Scientist: A histidine stands out at this site, set on a strand amid loops rich in proline, glycine and valine. The target is a cupin type-2 domain-containing protein from Acetobacteraceae, possibly just one domain of it: MSASRTLPPSARPFTRSAEAETTVITAVEGRPLPGPVRLRTLAVTPSMVFVETTFAPGVGSPPHSHADHDSIVYVVRGRMRVTIGGETWEAGPGDAFQHLPGVVHHMEALEETVTVEVKSPPVRTW

The starting binder is an antibody Fv: VH: EVQLQQSGAELVRPGASVKLSCTASGFTITDFLMHWVKQRPEQGLEWIGRIYPRSGRTRYAPKFQDKATITADTSSNTAYLQLSSLTSEDTAVYYCTRPTDNDPTNLGYWGQGTTLTVSS VL: DIQMTQTTSSLSASLGDRVTISCRASQDILGVLNWYQQKPDGTVKLLIYYADELESGVPSRFSGSGSGTDYSLTISNLEQEDIATYFCQQTWAENWTFGGGTKVEIK

Co-folded model of the target and the binder:
């Protein structure tokens, strides 16, 4: 069930940014996004996946949750309103937050925002 | 077929502890949050807490923080609810539950319930 | 904690009636709300999740609506098998809470 969405490990231990594959995603965990999001898979190991995500202003994720992985998000640039388990923060560059199984989370970019995210185990949520 | 088979009715004395069990079939509990819910006779439902068996991580409603301990044994595909320092307020039916496959923030599958009676 | 209030504890209606059950949250829960049916024998069934998404196998006469703090469950054509108690539940916050329940009876 959950294993069917596991990403295969990267073939090499190094990824040049210009060579990372870009995907435009329109849904997360089966829930539609309010606008398209650009996602780049930077690395996959047997135990985790590392992605970079770019959000236009007003774009983010709807309230959603997951059961099969932990994730940690780090804001590279921009500003994002995040709500986790019913509590809200504004996250800027250098801030981090986590999405744990069964906890509803919600994000909205207040300006163009770039994040990086690690998921463990390495599952495709898009 | 997803099934949650709960242990049988319990009659216990005040001050004791009890451990209720919930054995799953049709899925591996490692992959799902497992929840416990309390219902006193003719009363509403109360969420007790949950466990994510893969990590052992738990979360409890505040009123159950010092009353309940939720554990899981992945080798037997069984979740447990231990209740301590029992009082008459603990007399209730206890359900184990699991989310649906599509969304982890609901209670889609329910066990048959275990009746606990605390009597002196 | 988020308090979930179902002000109507019981109601009576005739077969075929349109029945609406209300649920109010003490704060905005952004539509992260479930509805459950508990039959008289104690059997519990998920009906609706995310306020308005019908669970697989649930009859289409059930529907959910609402946003913010105010939500409702509607049974468009009440049937004998719908005699049950209906609970709302928020799962927006980490401390999950249920409404007090609304018992539906046939008069």
């Amino acid at each position: 069930m959950s294993a069917s969405r596991t990403l295969p490990p990267s073939a090499r231990p190094f990824t040049r940014s210009a060579e990372a594959e870009t995907t435009v995603i329109t849904a997360v965990e089966g829930r539609p996004l309010p606008g398209p999001v650009r996602l780049r898979t930077l690395a996959v190991t047997p135990s985790m996946v590392f992605v970079e995500t770019t959000f236009a202003p007003g774009v983010g994720s709807p309230p959603h949750s997951h059961a099969d992985h932990d994730s940690i998000v780090y804001v590279v640039r921009g500003r994002m309103r995040v709500t986790i388990g019913g509590e809200t923060w504004e996250a800027g560059p250098g801030d981090a937050f986590q999405h744990l199984p069964g906890v509803v989370h919600h994000m909205e970019a207040l300006e163009e925002t770039v994040t990086v995210e690690v998921k463990s185990p390495p599952v495709r949520t898009w | 077929e997803v099934q949650l088979q709960q242990s049988g009715a319990e009659l216990v004395r005040p001050g004791a502890s009890v451990k209720l069990s919930c054995t799953a079939s049709g899925f591996t509990i490692t992959d799902f949050l497992m929840h416990w819910v309390k219902q006193r006779p003719e009363q509403g439902l109360e969420w007790i807490g949950r466990i994510y068996p893969r990590s052992g991580r738990t979360r409890y409603a505040p009123k159950f923080q010092d009353k309940a301990t939720i554990t899981a044994d992945t080798s037997s595909n069984t979740a447990y609810l231990q209740l301590s320092s029992l009082t008459s307020e603990d007399t209730a039916v206890y359900y184990c539950t699991r989310p649906t496959d599509n969304d982890p923030t609901n209670l889609g599958y329910w066990g048959q319930g275990t009746t606990l009676t605390v009597s002196s | 904690d988020i308090q979930m209030t179902q002000t109507t504890s019981s109601l009576s209606a005739s077969l075929g009636d349109r029945v609406t059950i209300s649920c109010r949250a003490s704060q905005d829960i952004l539509g992260v709300l479930n509805w459950y049916q508990q039959k008289p024998d104690g059997t519990v069934k998920l009906l609706i999740y995310y306020a308005d998404e019908l669970e697989s196998g649930v009859p289409s006469r059930f529907s959910g609506s609402g946003s913010g703090t105010d939500y409702s469950l509607t049974i468009s054509n009440l049937e004998q098998e719908d005699i049950a108690t209906y609970f709302c539940q928020q799962t927006w916050a980490e401390n999950w809470t249920f409404g007090g329940g609304t018992k539906v009876e046939i008069k």

Colleague: Every structure and binding effect here comes from computation, with no measurement behind it. H: and L: mark the antibody's heavy and light chains, each numbered sequentially, and unprefixed residues, like that histidine, His106, are the target's.

Scientist: What does H:Tyr52→Ser + H:Thr105→Arg do, in CDR-H2 and CDR-H3?

Colleague: It is expected to reduce affinity sharply. H:Tyr52 hydrogen-bonds to the Ala67 backbone and rests on Pro101, while H:Thr105 lies against Val104. Serine may be too short and arginine too bulky, but the mutant has no reliable pose, and their effects can't be separated.

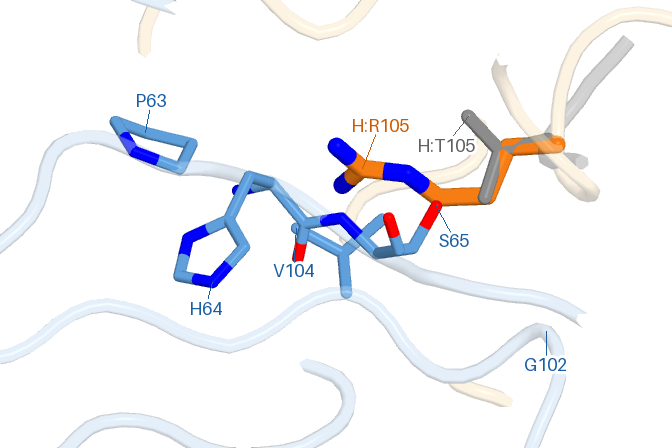
H:Thr105→Arg, laid onto the earlier pose near Pro63, His64, Ser65, Gly102 and Val104, with the old side chain gray, the new one orange and target residues blue. Here and below, any dashes link polar atoms that lie close in one sampled model; the text follows the consensus of the predictions, so the two can differ.

Scientist: And H:Pro104→Arg + L:Glu53→Asn, in CDR-H3 and CDR-L2?

Colleague: Affinity is expected to fall. H:Pro104 fits along Ser65, His66 and Ala67, and L:Glu53 forms a salt bridge with Arg31. The replacements remove a rigid ring and a complementary charge. Either could matter, and the mutant's placement is uncertain.

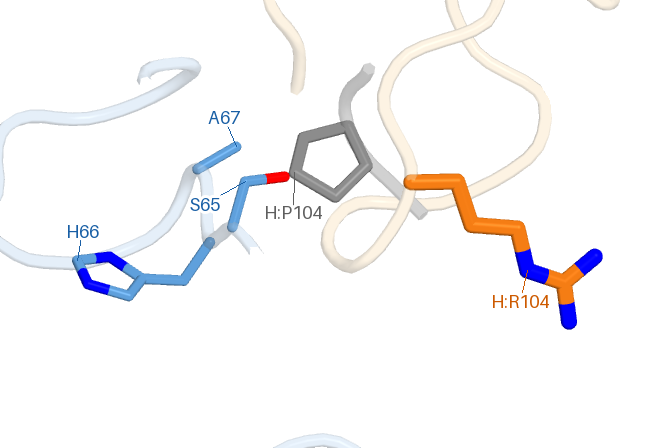
H:Pro104→Arg beside Ser65, His66 and Ala67.

Scientist: What about H:Arg57→Lys in CDR-H2 + L:Trp92→Asp in CDR-L3?

Colleague: A large reduction in affinity is expected. H:Arg57 pairs with Asp70 and touches Leu100. L:Trp92 covers Pro63, Thr83, Gly86, Val104 and His106, and its backbone hydrogen-bonds to that of Gly86. Lysine keeps the charge, whereas aspartate gives up a broad aromatic surface. That makes aspartate the likelier cause, though it isn't tested alone and no dependable pose emerges.

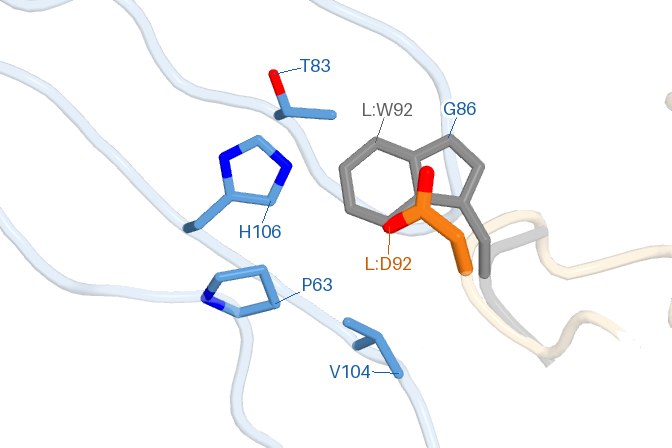
L:Trp92→Asp with Pro63, Thr83, Gly86, Val104 and His106.

Scientist: How does L:Tyr50→Thr fare, in CDR-L2?

Colleague: This replacement alone is expected to reduce affinity greatly. The tyrosine lies against Arg31, and aromatic rings suit arginine's flat, charged end. Threonine probably cannot substitute, although the mutant's pose is too uncertain to show that.

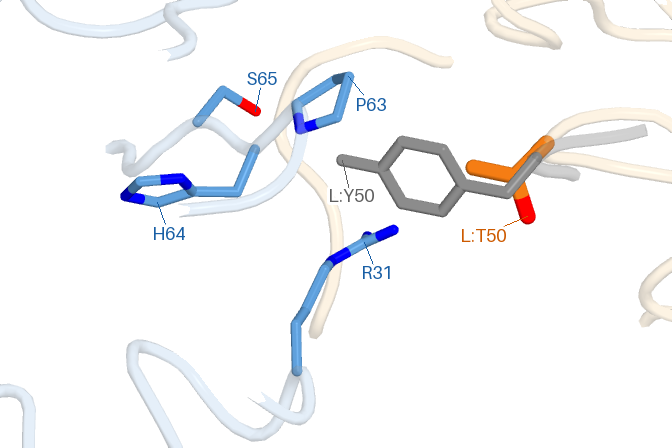
L:Tyr50→Thr near Arg31, Pro63, His64 and Ser65.

Scientist: Take H:Asp101→Gly in CDR-H3 + L:Glu94→Tyr in CDR-L3.

Colleague: The pair is expected to reduce affinity severely. H:Asp101 only grazes Met1, and L:Glu94 sits against Val103. Glycine might loosen the heavy-chain loop, or tyrosine might crowd its neighbours. With no trustworthy pose, both remain guesses.

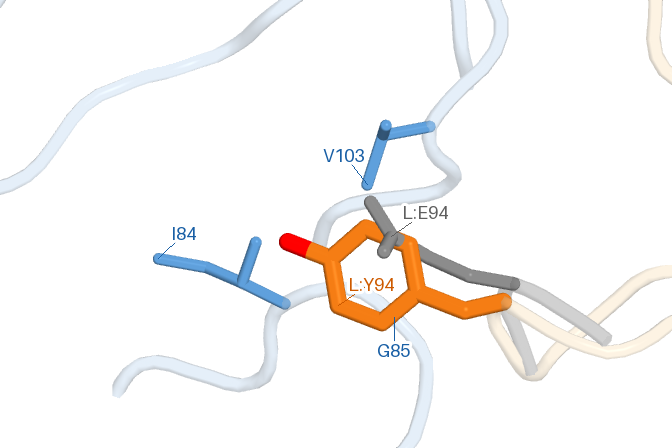
L:Glu94→Tyr near Ile84, Gly85 and Val103.

Scientist: And H:Asp101→Glu?

Colleague: Expected affinity hardly moves. The faint contact with Met1 disappears, as does the packing of H:Leu33 on Pro101. The longer acid finds no lasting partner, so the starting sequence remains the working design.

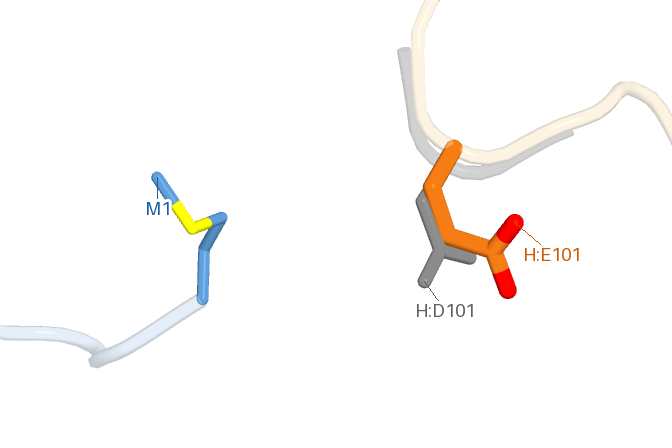
H:Asp101→Glu with Met1.

Scientist: What happens with L:Leu30→Met, in CDR-L1?

Colleague: It is expected to enhance affinity. Leucine scarcely reaches Pro63 and His106, while methionine settles against both. Its longer, unbranched side chain probably adapts better to the two rings. H:Leu33 loses contact with Pro101, but this mutant still becomes the working design.

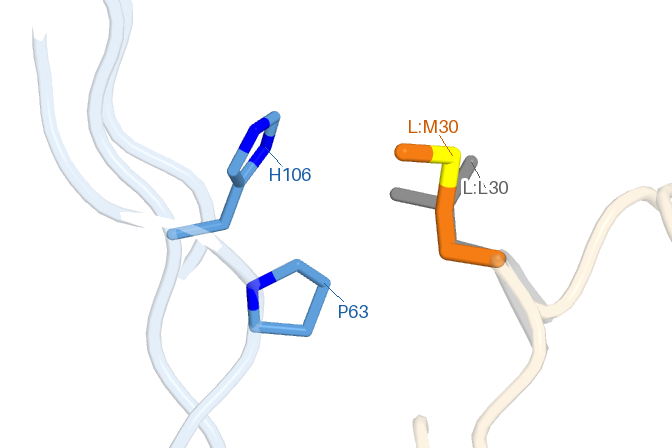
L:Leu30→Met beside Pro63 and His106.

Scientist: From there, H:Arg57→Tyr?

Colleague: Affinity is expected to stay about level. In the working design, the arginine touches Leu100 without a steady salt bridge to Asp70, and tyrosine touches Leu100 too. Either seems to offer enough nonpolar surface. Arginine stays.

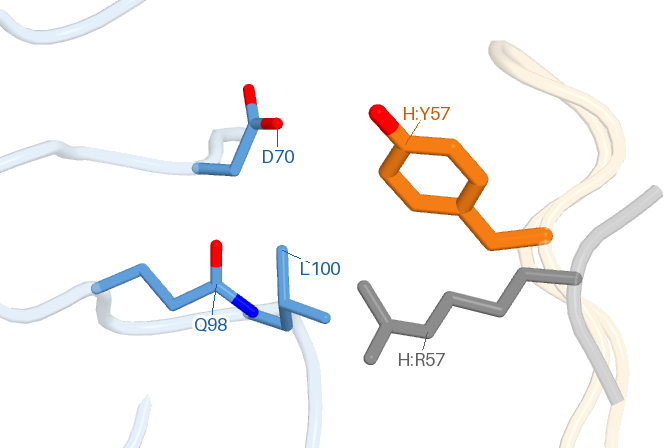
H:Arg57→Tyr near Asp70, Gln98 and Leu100.

Scientist: What of L:Val32→Tyr, in CDR-L1?

Colleague: That is expected to reduce affinity. Tyrosine keeps valine's packing on Pro63 and Val104 and adds a hydrogen bond to the Pro63 backbone, while H:Leu33 regains Pro101. However, H:Thr105 parts from Val104, L:Tyr50 parts from Arg31, and L:Trp92 loses its backbone bond to Gly86. The larger ring seems to gain locally by displacing the surrounding interface.

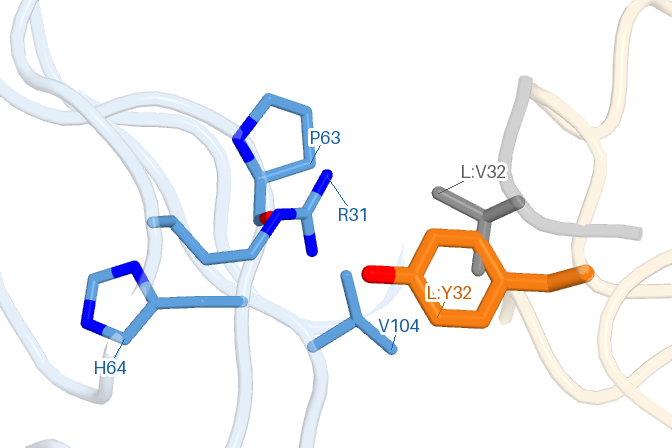
L:Val32→Tyr with Arg31, Pro63, His64 and Val104.

Scientist: How about L:Glu94→Gln?

Colleague: No real change in affinity is expected. Both residues lie against Gly85 and Val103 and make a backbone-to-backbone hydrogen bond with Gly85. The negative charge therefore looks dispensable, though the working design keeps glutamate.

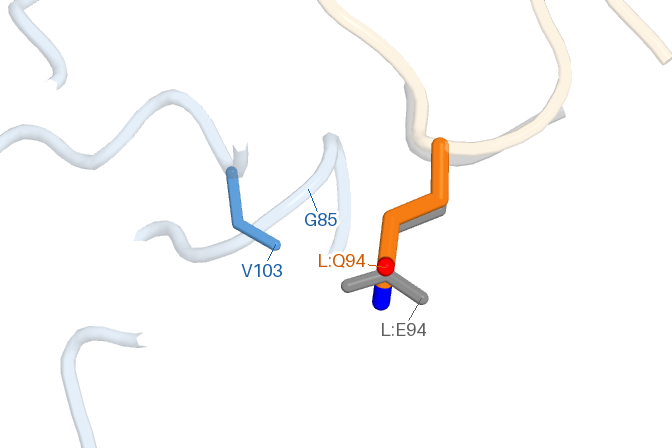
L:Glu94→Gln beside Gly85 and Val103.

Scientist: And H:Arg50→Ser, in CDR-H2?

Colleague: Expected affinity is much the same. Arginine merely brushes Val103, and serine has no consistent target contact. Elsewhere, H:Tyr52 picks up packing on Ala67, H:Arg57 bridges to Asp70, and H:Arg59 meets Val103 as L:Glu94 leaves it. These shifts may cancel, and the replacement isn't kept.

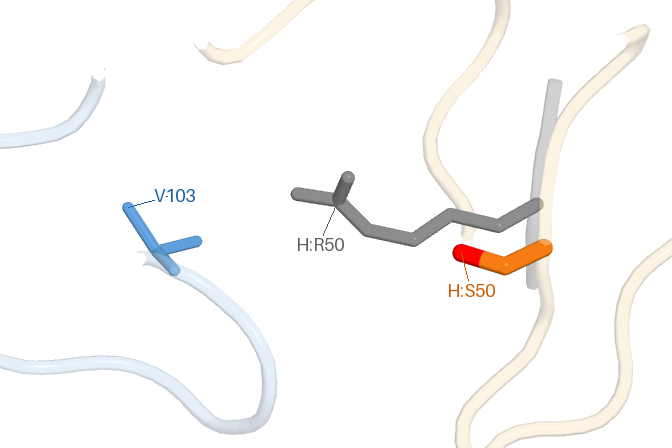
H:Arg50→Ser with Val103.

Scientist: What does L:Met30→Leu + L:Glu94→Met give?

Colleague: It is expected to reduce affinity by a wide margin. Restoring leucine nearly abolishes the packing on Pro63 and His106, and the earlier comparison at that position suggests this explains part of the drop. L:Met94 preserves glutamate's contacts with Gly85 and Val103, backbone bond included, so the contacts don't reveal whether it adds to the loss.

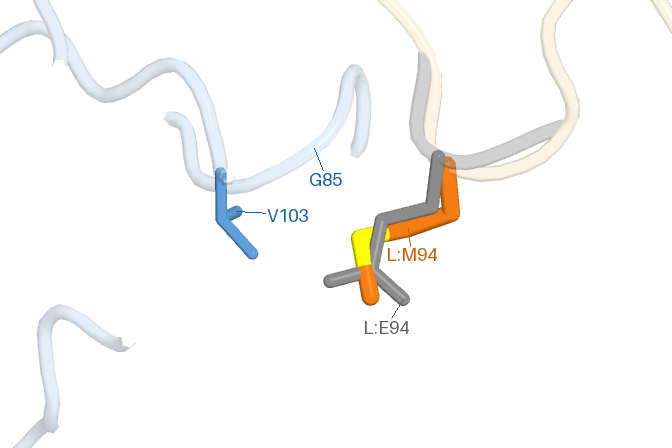
L:Glu94→Met beside Gly85 and Val103.

Scientist: And L:Trp92→Tyr?

Colleague: An enhancement in affinity is expected. Tyrosine gives up tryptophan's contacts with Pro63, Thr83 and Val104, but stays against Gly86 and His106 and retains the backbone bond to Gly86. It also gains a hydrogen bond to His106. A ring with a well-placed polar group apparently suits this spot better than broader coverage does. The working design takes it on, alongside L:Met30.

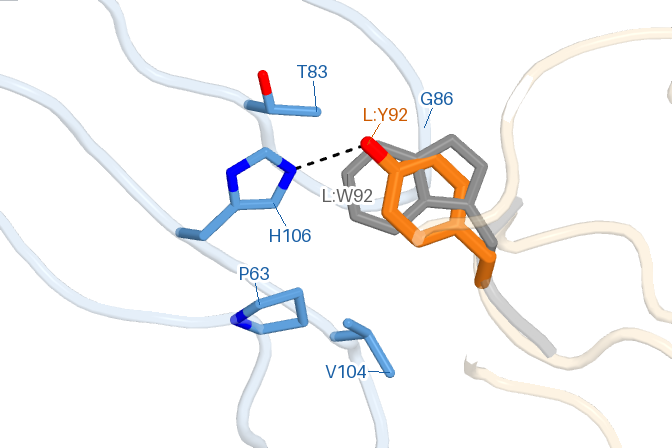
L:Trp92→Tyr with Pro63, Thr83, Gly86, Val104 and His106.

Scientist: What about H:Tyr52→Glu in CDR-H2 + H:Thr100→Ser in CDR-H3?

Colleague: Together they are expected to enhance affinity. Glutamate still touches Pro101, but loses the hydrogen bond to Ala67 and brings a negative charge near Asp70, which would normally be unfavorable. Neither threonine nor serine at H:100 holds a target contact. H:Leu33 returns to Pro101, while H:Pro104 leaves Gly102. These contacts don't readily explain the gain, and neither replacement can be credited alone. Both enter the working design.

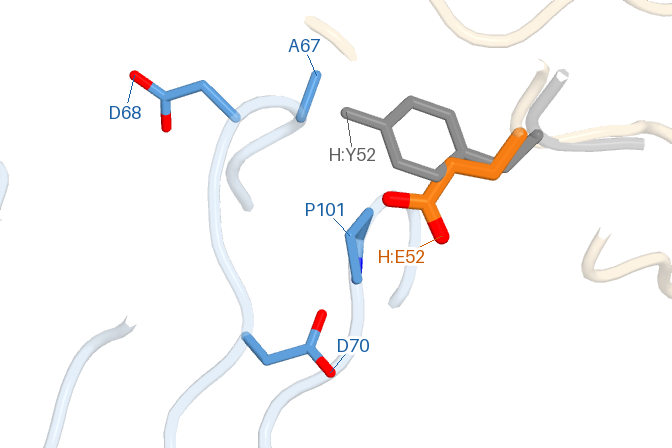
H:Tyr52→Glu near Ala67, Asp68, Asp70 and Pro101.

Scientist: And H:Thr105→Val?

Colleague: That is expected to leave affinity essentially unchanged. Valine has a similar shape and keeps the packing on Gly102 and Val104, but lacks the hydroxyl that hydrogen-bonds to Ser65. Fit seems to count for more here than that bond. Threonine remains.

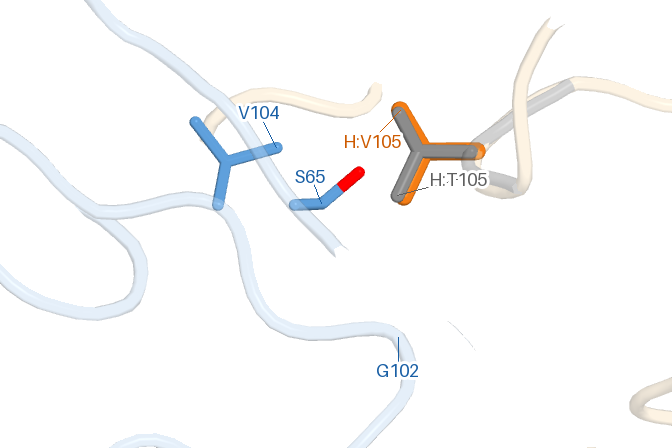
H:Thr105→Val with Ser65, Gly102 and Val104.

Scientist: Which design comes out best overall?

Colleague: The one carrying L:Leu30→Met + L:Trp92→Tyr + H:Tyr52→Glu + H:Thr100→Ser. It has a confidently modelled interface and is expected to have much higher affinity than the start. Its sequence is: VH: EVQLQQSGAELVRPGASVKLSCTASGFTITDFLMHWVKQRPEQGLEWIGRIEPRSGRTRYAPKFQDKATITADTSSNTAYLQLSSLTSEDTAVYYCTRPSDNDPTNLGYWGQGTTLTVSS VL: DIQMTQTTSSLSASLGDRVTISCRASQDIMGVLNWYQQKPDGTVKLLIYYADELESGVPSRFSGSGSGTDYSLTISNLEQEDIATYFCQQTYAENWTFGGGTKVEIK

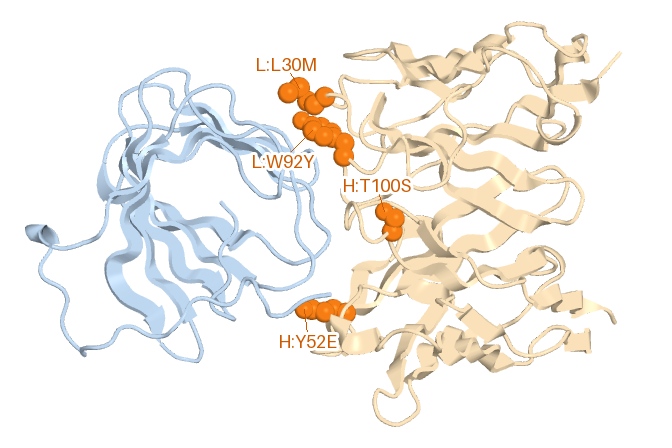
The whole final complex, with the target pale blue, the binder pale orange and side chains that differ from the start as orange spheres.

Scientist: So what does this target want from a binder?

Colleague: The predictions favor a close fit around Pro63 and His106: flexible, nonpolar methionine at L:30, compact valine at L:32, and tyrosine at L:92 to pack and hydrogen-bond. They also favor keeping the aromatic L:Tyr50 against Arg31. CDR-L3 holds Gly85 and Gly86 through its backbone, and either glutamate or glutamine serves at L:94.

On the heavy chain, the best model has H:Pro104 along Ser65 to Ala67, a small branched residue at H:105 against Gly102 and Val104, and H:Leu33 and H:Glu52 on Pro101, with that glutamate supported only in combination with H:Ser100. H:Arg57 pairs with Asp70, although H:57 and H:50 each tolerated a very different side chain in an earlier design.

The predictions argue against shrinking L:Tyr50 to threonine, putting a bulky ring at L:32 or returning to leucine at L:30. Aspartate at L:92, tyrosine or methionine at L:94, and arginine at H:104 or H:105 also warrant caution, though each appears only in a paired mutant.